Scientist: The target is a STAS domain-containing protein from Hymenobacteraceae, with this sequence: MEGRYDKSVQATYLADHTPLVILQGSLDEAYAGTLLNVLHEATPWKSPFILVDFGKIIQVSPTGLRLLLPLISHLQAQKKNLVLFNLRKDIHEVVSSSGFDSLVVIKPTFQDALQYVQLPPKFA

The starting design is a 63-residue minibinder: PTYDEILAALDRAMDRVGQLLRQTKGSGELSGEEKREIIDRLKKILFPLNDADIEVKRLKRAQ

Modelled complex:
């Protein structure tokens, strides 16, 4: 019998060394601690972005979103940011209503996210 | 106040800043540059509030 949510987090790197993190389950307090550790361990990279796949996220709370704030603050101090993509409509509404879409970049699909991170800074 | 009361107050404060971020982004009266400046200032409020929330949770766990 599986639990209610699958909380595994996977990280890999694209050909240009941009980190890609794949999330699943619920973004809650216990999960966010694990996510922060994974993202922190991947911190020494040269890309200005981290791609975060939300396609398997089924639930997000405002409290869970706030657990990303230390990472976002750390990244922004280094002129870096998160690019989230594949958000289910209801998940996107929680992110937007919390004001979180002013703190990160959100794209509809993986391809949109790839185009965003590969644009030259001047012509983004 | 108890640790839980302090954490609840911090939660409400961060929720209010999130509402201000949303309202600023959706404003019909502000220029794009004014929105960017206000949002940047609101981030400078939000991040320390969250740092305080983390520290209070750490202190609570140390009991």

Where do they meet?

Colleague: At a mostly helical site. Binder helix 1 faces target R66, S97 and D101, while helix 2 lies against target residues including L69, S73, Q76 and L103. All the structures are models, and every effect on binding is predicted from them rather than measured.

Scientist: Each round mutates the best binder so far, the template. What does L21→T/K43→L do?

Colleague: The calculation strongly disfavors it. On helix 1, L21 only grazes the target, but K43 on helix 2 hydrogen-bonds to target Q76 and rests against L103. Leucine cannot make that bond, though with no reliable bound arrangement for the variant, the cause is uncertain.

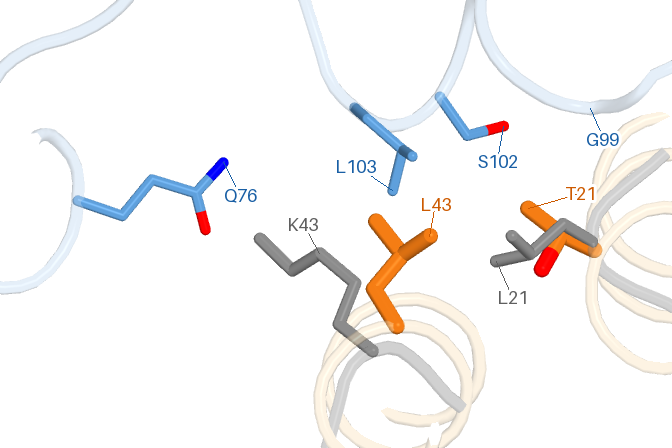
L21→T/K43→L overlaid on the template's pose, with old side chains gray, new ones orange and target Q76, S102 and L103 blue. Dashes in these pictures mark polar contacts in a single prediction; the text counts only contacts that most of the models share.

Scientist: And L21→Q/K43→G?

Colleague: The calculation is about neutral, so the template stays. G43 gives up the bond to target Q76, and binder K25 loses its hydrogen bond to target D101. Possibly in compensation, Q21 hydrogen-bonds to target S102 and binder F47 reaches target L103. The Q76 bond therefore seems dispensable in some settings.

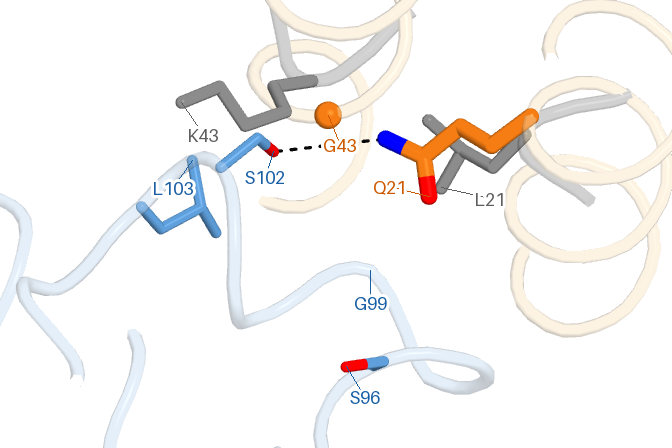
L21→Q/K43→G near target S102 and L103, with the old binder overlaid on the new pose.

Scientist: What about G18→F/L21→I, both on helix 1?

Colleague: It is heavily disfavored, with no dependable placement. G18 lies close to target S98 and the loop residue G99, where a rigid ring may not fit, although branched isoleucine could also be responsible.

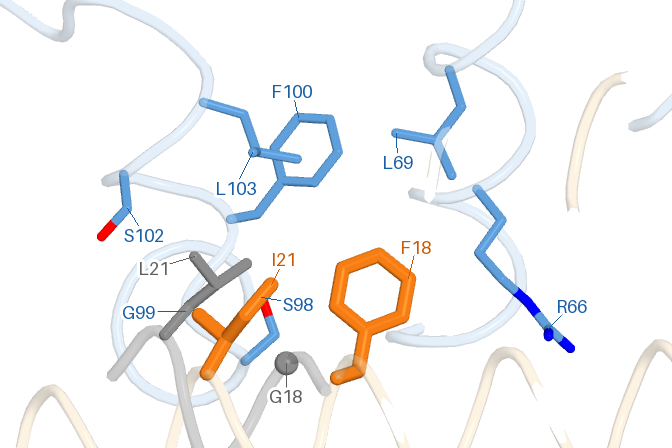
G18→F/L21→I beside target S98, G99 and S102.

Scientist: How does L46→R/F47→Q fare on helix 2?

Colleague: The calculation greatly favors the template. Both original residues cover target L69, and F47 also meets target I72 and S73. Polar replacements probably spoil this hydrophobic patch, and no convincing complex emerges.

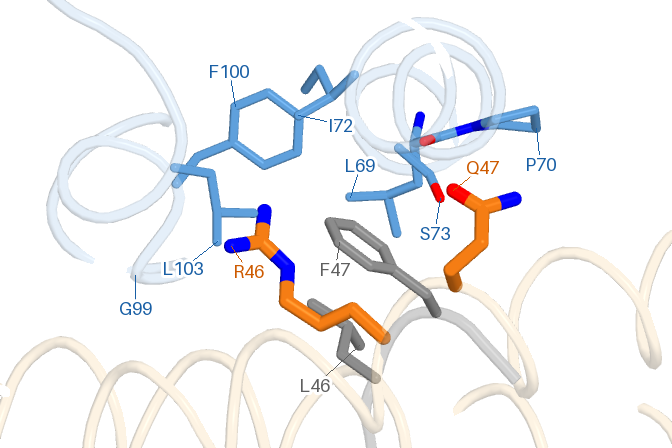
L46→R/F47→Q overlaid on the template's pose, by target L69, I72 and S73.

Scientist: What about D15→V/G18→Q on helix 1?

Colleague: It is favored by the calculation and becomes the template. V15 surrenders the aspartate's salt bridge and only brushes target R66. However, Q18 hydrogen-bonds to R66 and the backbone of target S98, and lies against that serine, which glycine hardly reaches. An amide can both donate and accept hydrogen bonds, so this link plausibly outweighs the loss, though neither mutation is tested alone.

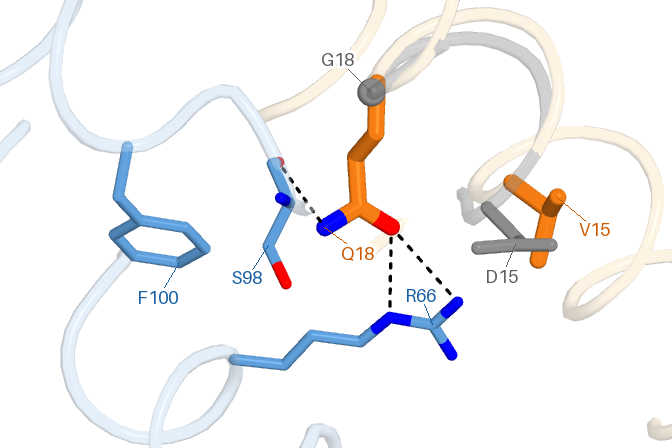
D15→V/G18→Q with target R66, S98 and F100.

Scientist: And K25→Q/K43→V, one on each helix?

Colleague: That is strongly disfavored, and its position on the target is unresolved. K25 sits against target D101, making a salt bridge and a hydrogen bond to its backbone, while K43 meets target Q76 and L103. Replacing both lysines may loosen both helices at once.

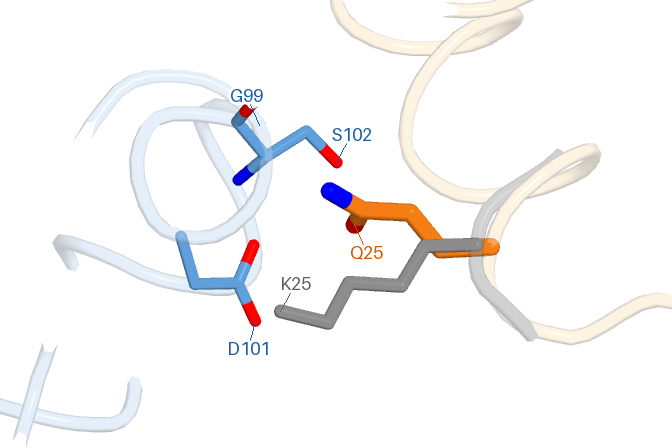
K25→Q overlaid on the template's pose, near target D101 and S102.

Scientist: What comes of M14→F/L21→Q on helix 1?

Colleague: The calculation disfavors it sharply. In this template, M14 leans on target R66, and L21 contacts target S102, with a backbone hydrogen bond too. The variant has no trustworthy pose. Q21 appears in the earlier neutral pair, which casts suspicion on phenylalanine, but the background differs.

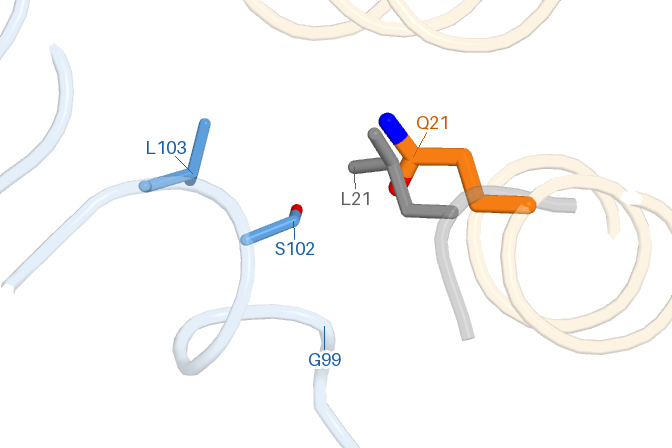
L21→Q beside target G99, S102 and L103.

Scientist: And M14→W/R22→S, on the same helix?

Colleague: It is disfavored by a wide margin, without a credible complex. Tryptophan may be too bulky for methionine's place against target R66, and serine too short to preserve R22's packing against target S97.

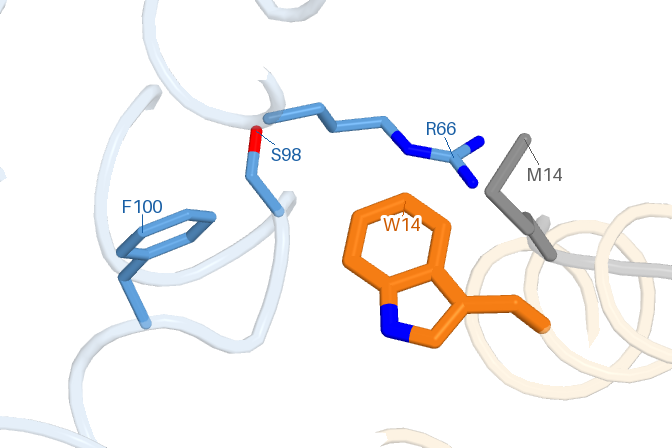
M14→W with target R66, S98 and F100.

Scientist: What does K25→T/I54→Y do?

Colleague: The calculation strongly disfavors it. T25 only skims target D101 and S102, losing lysine's salt bridge and hydrogen bond. On helix 2, I54 grazes target P70, whereas Y54 finds no lasting partner. The uncompensated loss at D101 is a likely cost.

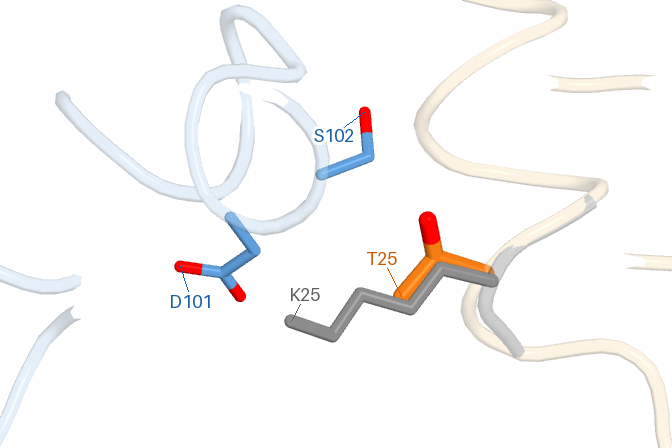
K25→T beside target D101 and S102.

Scientist: How about L21→M/K25→R?

Colleague: It is heavily disfavored. M21 trades leucine's contacts with target S102 for packing against L103, while R25 keeps the same kinds of interaction with target D101. Losing S102 may matter, but these contacts hardly explain so large a drop.

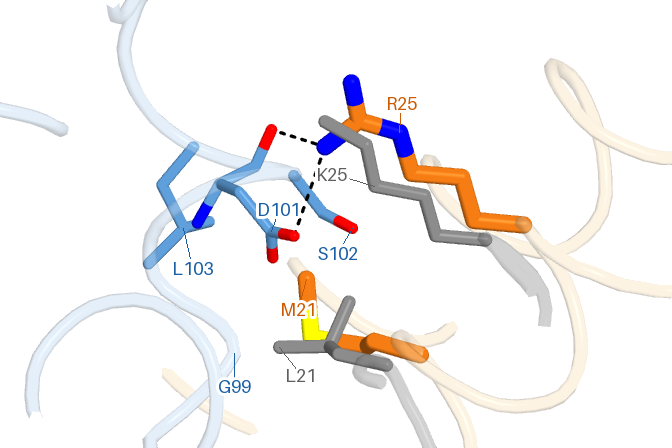
L21→M/K25→R with target D101, S102 and L103.

Scientist: And E34→D/D51→A on helix 2?

Colleague: The calculation disfavors it. Position 34 has no stable target contact either way, and A51 loses a faint touch on target P70. Neighboring binder N50 also loses its hydrogen bond to the backbone of target R66, suggesting an indirect cost.

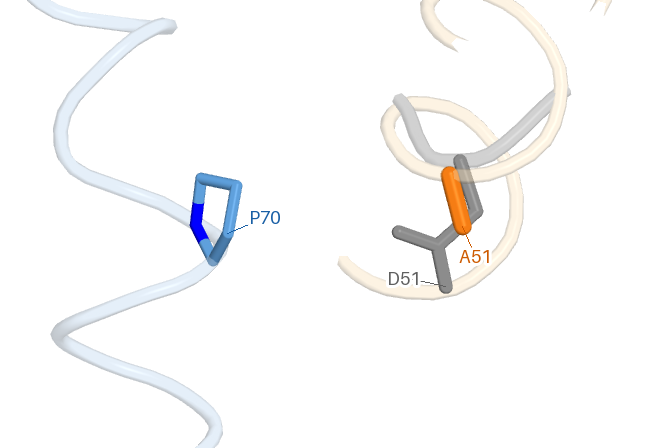
D51→A near target P70.

Scientist: What happens with F47→H/N50→Y, also on helix 2?

Colleague: It is strongly disfavored and cannot be placed reliably. F47 covers target L69 and S73, while N50 touches L69 and bonds to the target backbone. Histidine is more polar than phenylalanine, and tyrosine much larger than asparagine, so either could disturb that fit.

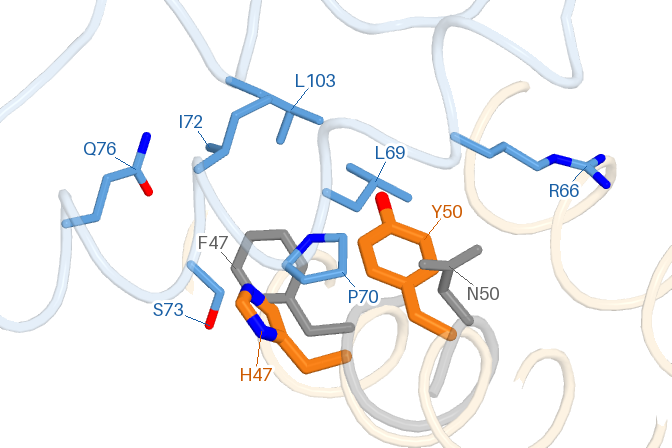
F47→H/N50→Y overlaid on the template's pose, by target R66, L69 and S73.

Scientist: And Q18→Y/R22→Q?

Colleague: The template is greatly favored over this variant, whose docking is uncertain. Tyrosine probably cannot reproduce Q18's link between target R66 and S98, and a shorter residue 22 may lose contact with target S97.

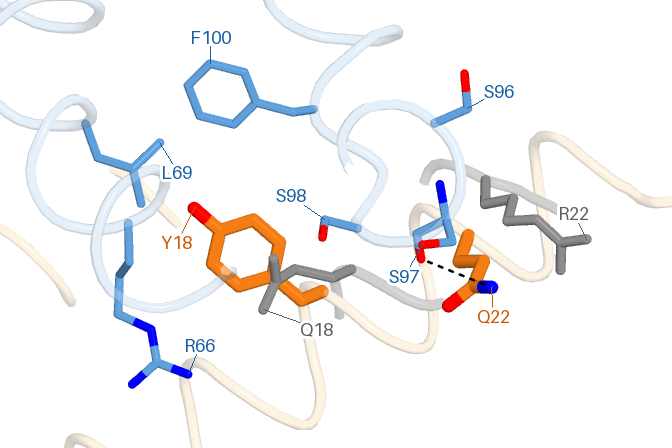
Q18→Y/R22→Q with target R66, S97 and S98.

Scientist: What about Q18→G/K25→R?

Colleague: It is disfavored by the calculation. R25 retains the interactions with target D101, but glycine loses the hydrogen bonds to target R66 and S98. That supports a role for Q18, although arginine may carry its own cost.

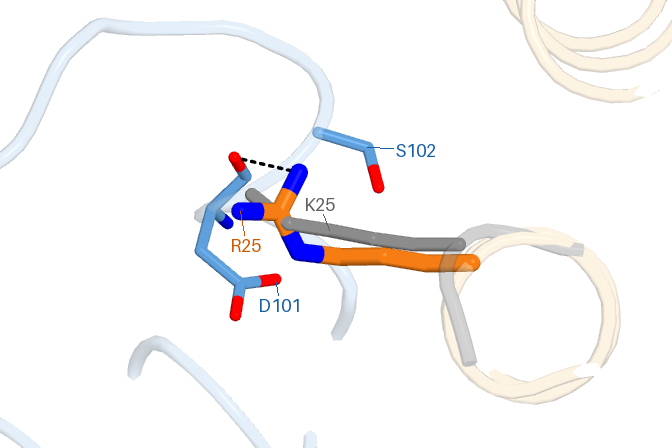
K25→R beside target D101 and S102.

Scientist: How does M14→F/L21→M do?

Colleague: The calculation disfavors it heavily and finds no convincing pose. The template's packing against target R66 and S102 may be disrupted. Each mutation also occurs in another strongly disfavored pair, so neither can be singled out.

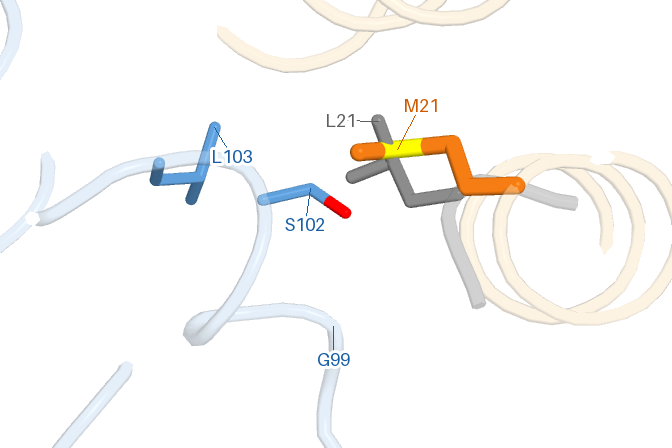
L21→M near target G99, S102 and L103.

Scientist: And M14→Y/Q18→H?

Colleague: That is sharply disfavored, with no dependable bound model. Flexible M14 and Q18 both meet target R66, and rigid rings may be unable to settle around it in the same way.

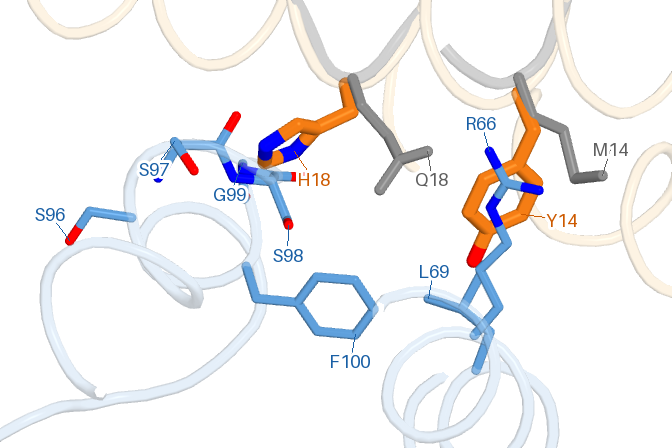
M14→Y/Q18→H overlaid on the template's pose, by target R66 and S98.

Scientist: What comes of M14→S/N50→T?

Colleague: The calculation strongly disfavors it, leaving the complex unresolved. Serine may be too small for methionine's packing against target R66, and threonine too short for asparagine's bond to that residue's backbone.

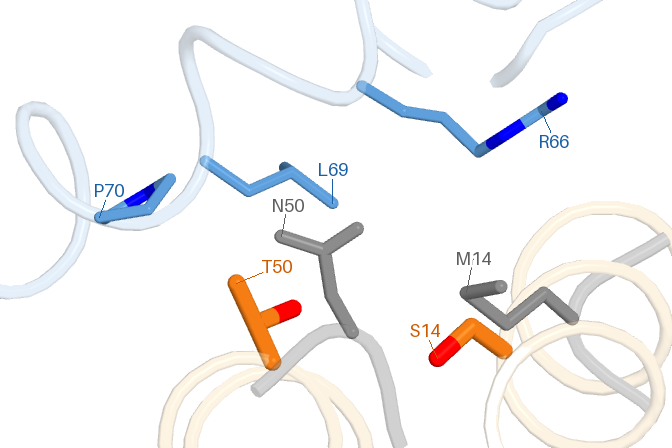
M14→S/N50→T with target R66, L69 and P70.

Scientist: And D11→F/L46→H, on helices 1 and 2?

Colleague: It is greatly disfavored, and the binder sits differently. F11 spreads over target P62, L65, R66, L69, S98 and F100, but D11's salt bridge to R66 is gone, and H46 loses leucine's hold on target L69. The new packing apparently does not make up for the original arrangement.

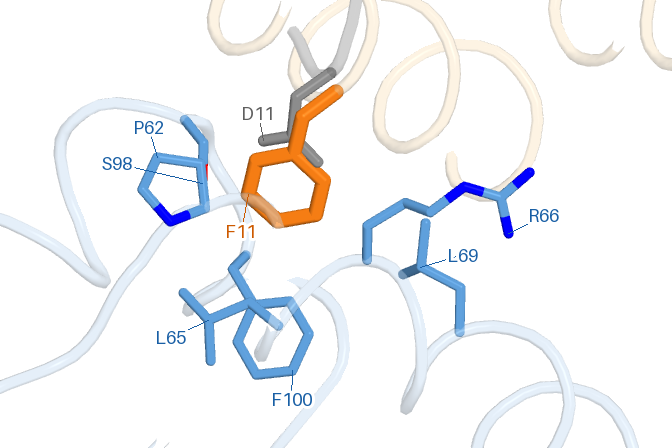
D11→F among target L65, R66, L69 and F100, with the old binder overlaid on the new pose.

Scientist: What does R22→K/K25→W do?

Colleague: The calculation favors it, making it the template. K22 keeps arginine's packing against target S97. W25 gives up the salt bridge and hydrogen bond to target D101 but lies against both D101 and S102. Its broad ring may repay the lost polar interactions, though K22 could contribute too.

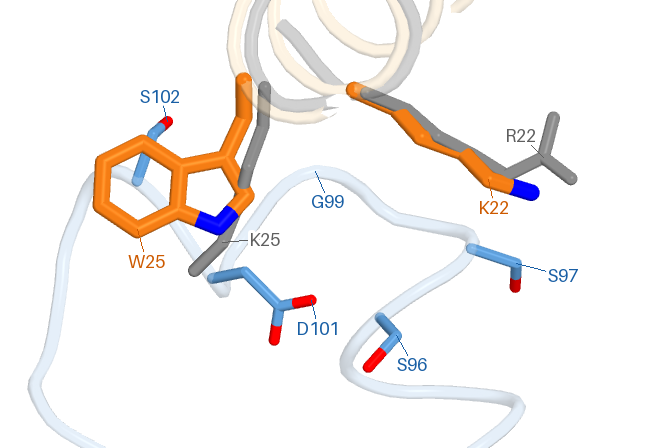
R22→K/K25→W with target S97, D101 and S102.

Scientist: Which design is best overall?

Colleague: The one carrying D15→V/G18→Q/R22→K/K25→W. It is strongly favored over the start, and its interface is predicted with confidence: PTYDEILAALDRAMVRVQQLLKQTWGSGELSGEEKREIIDRLKKILFPLNDADIEVKRLKRAQ

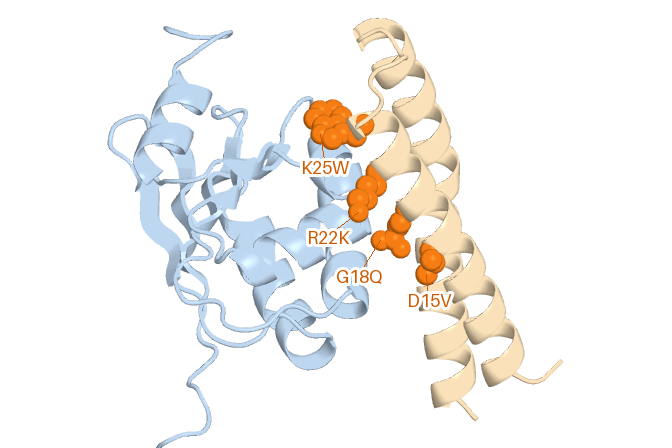
The final complex, with the target pale blue, the binder pale orange and side chains changed from the start as orange spheres.

Scientist: So what does this target want from a binder?

Colleague: The predictions favor surrounding target R66 with an acid at binder position 11, flexible methionine at 14, and amides at 18 and 50 that bond to the target backbone. They favor hydrophobic L46 and F47 over target L69. Along target S97 to L103, they prefer substantial packing side chains: binder L21, K22 and W25, alongside I39. Binder K43 and K57 add polar links to target Q76 and E29, though I39 and K57 are never varied.

Since mutations come in pairs, individual preferences remain inferences. The predictions argue against rings at 14 or 18, polar replacements at 46 and 47, short side chains at 14, 22 or 25, and changes that cost N50 its hydrogen bond to the target backbone.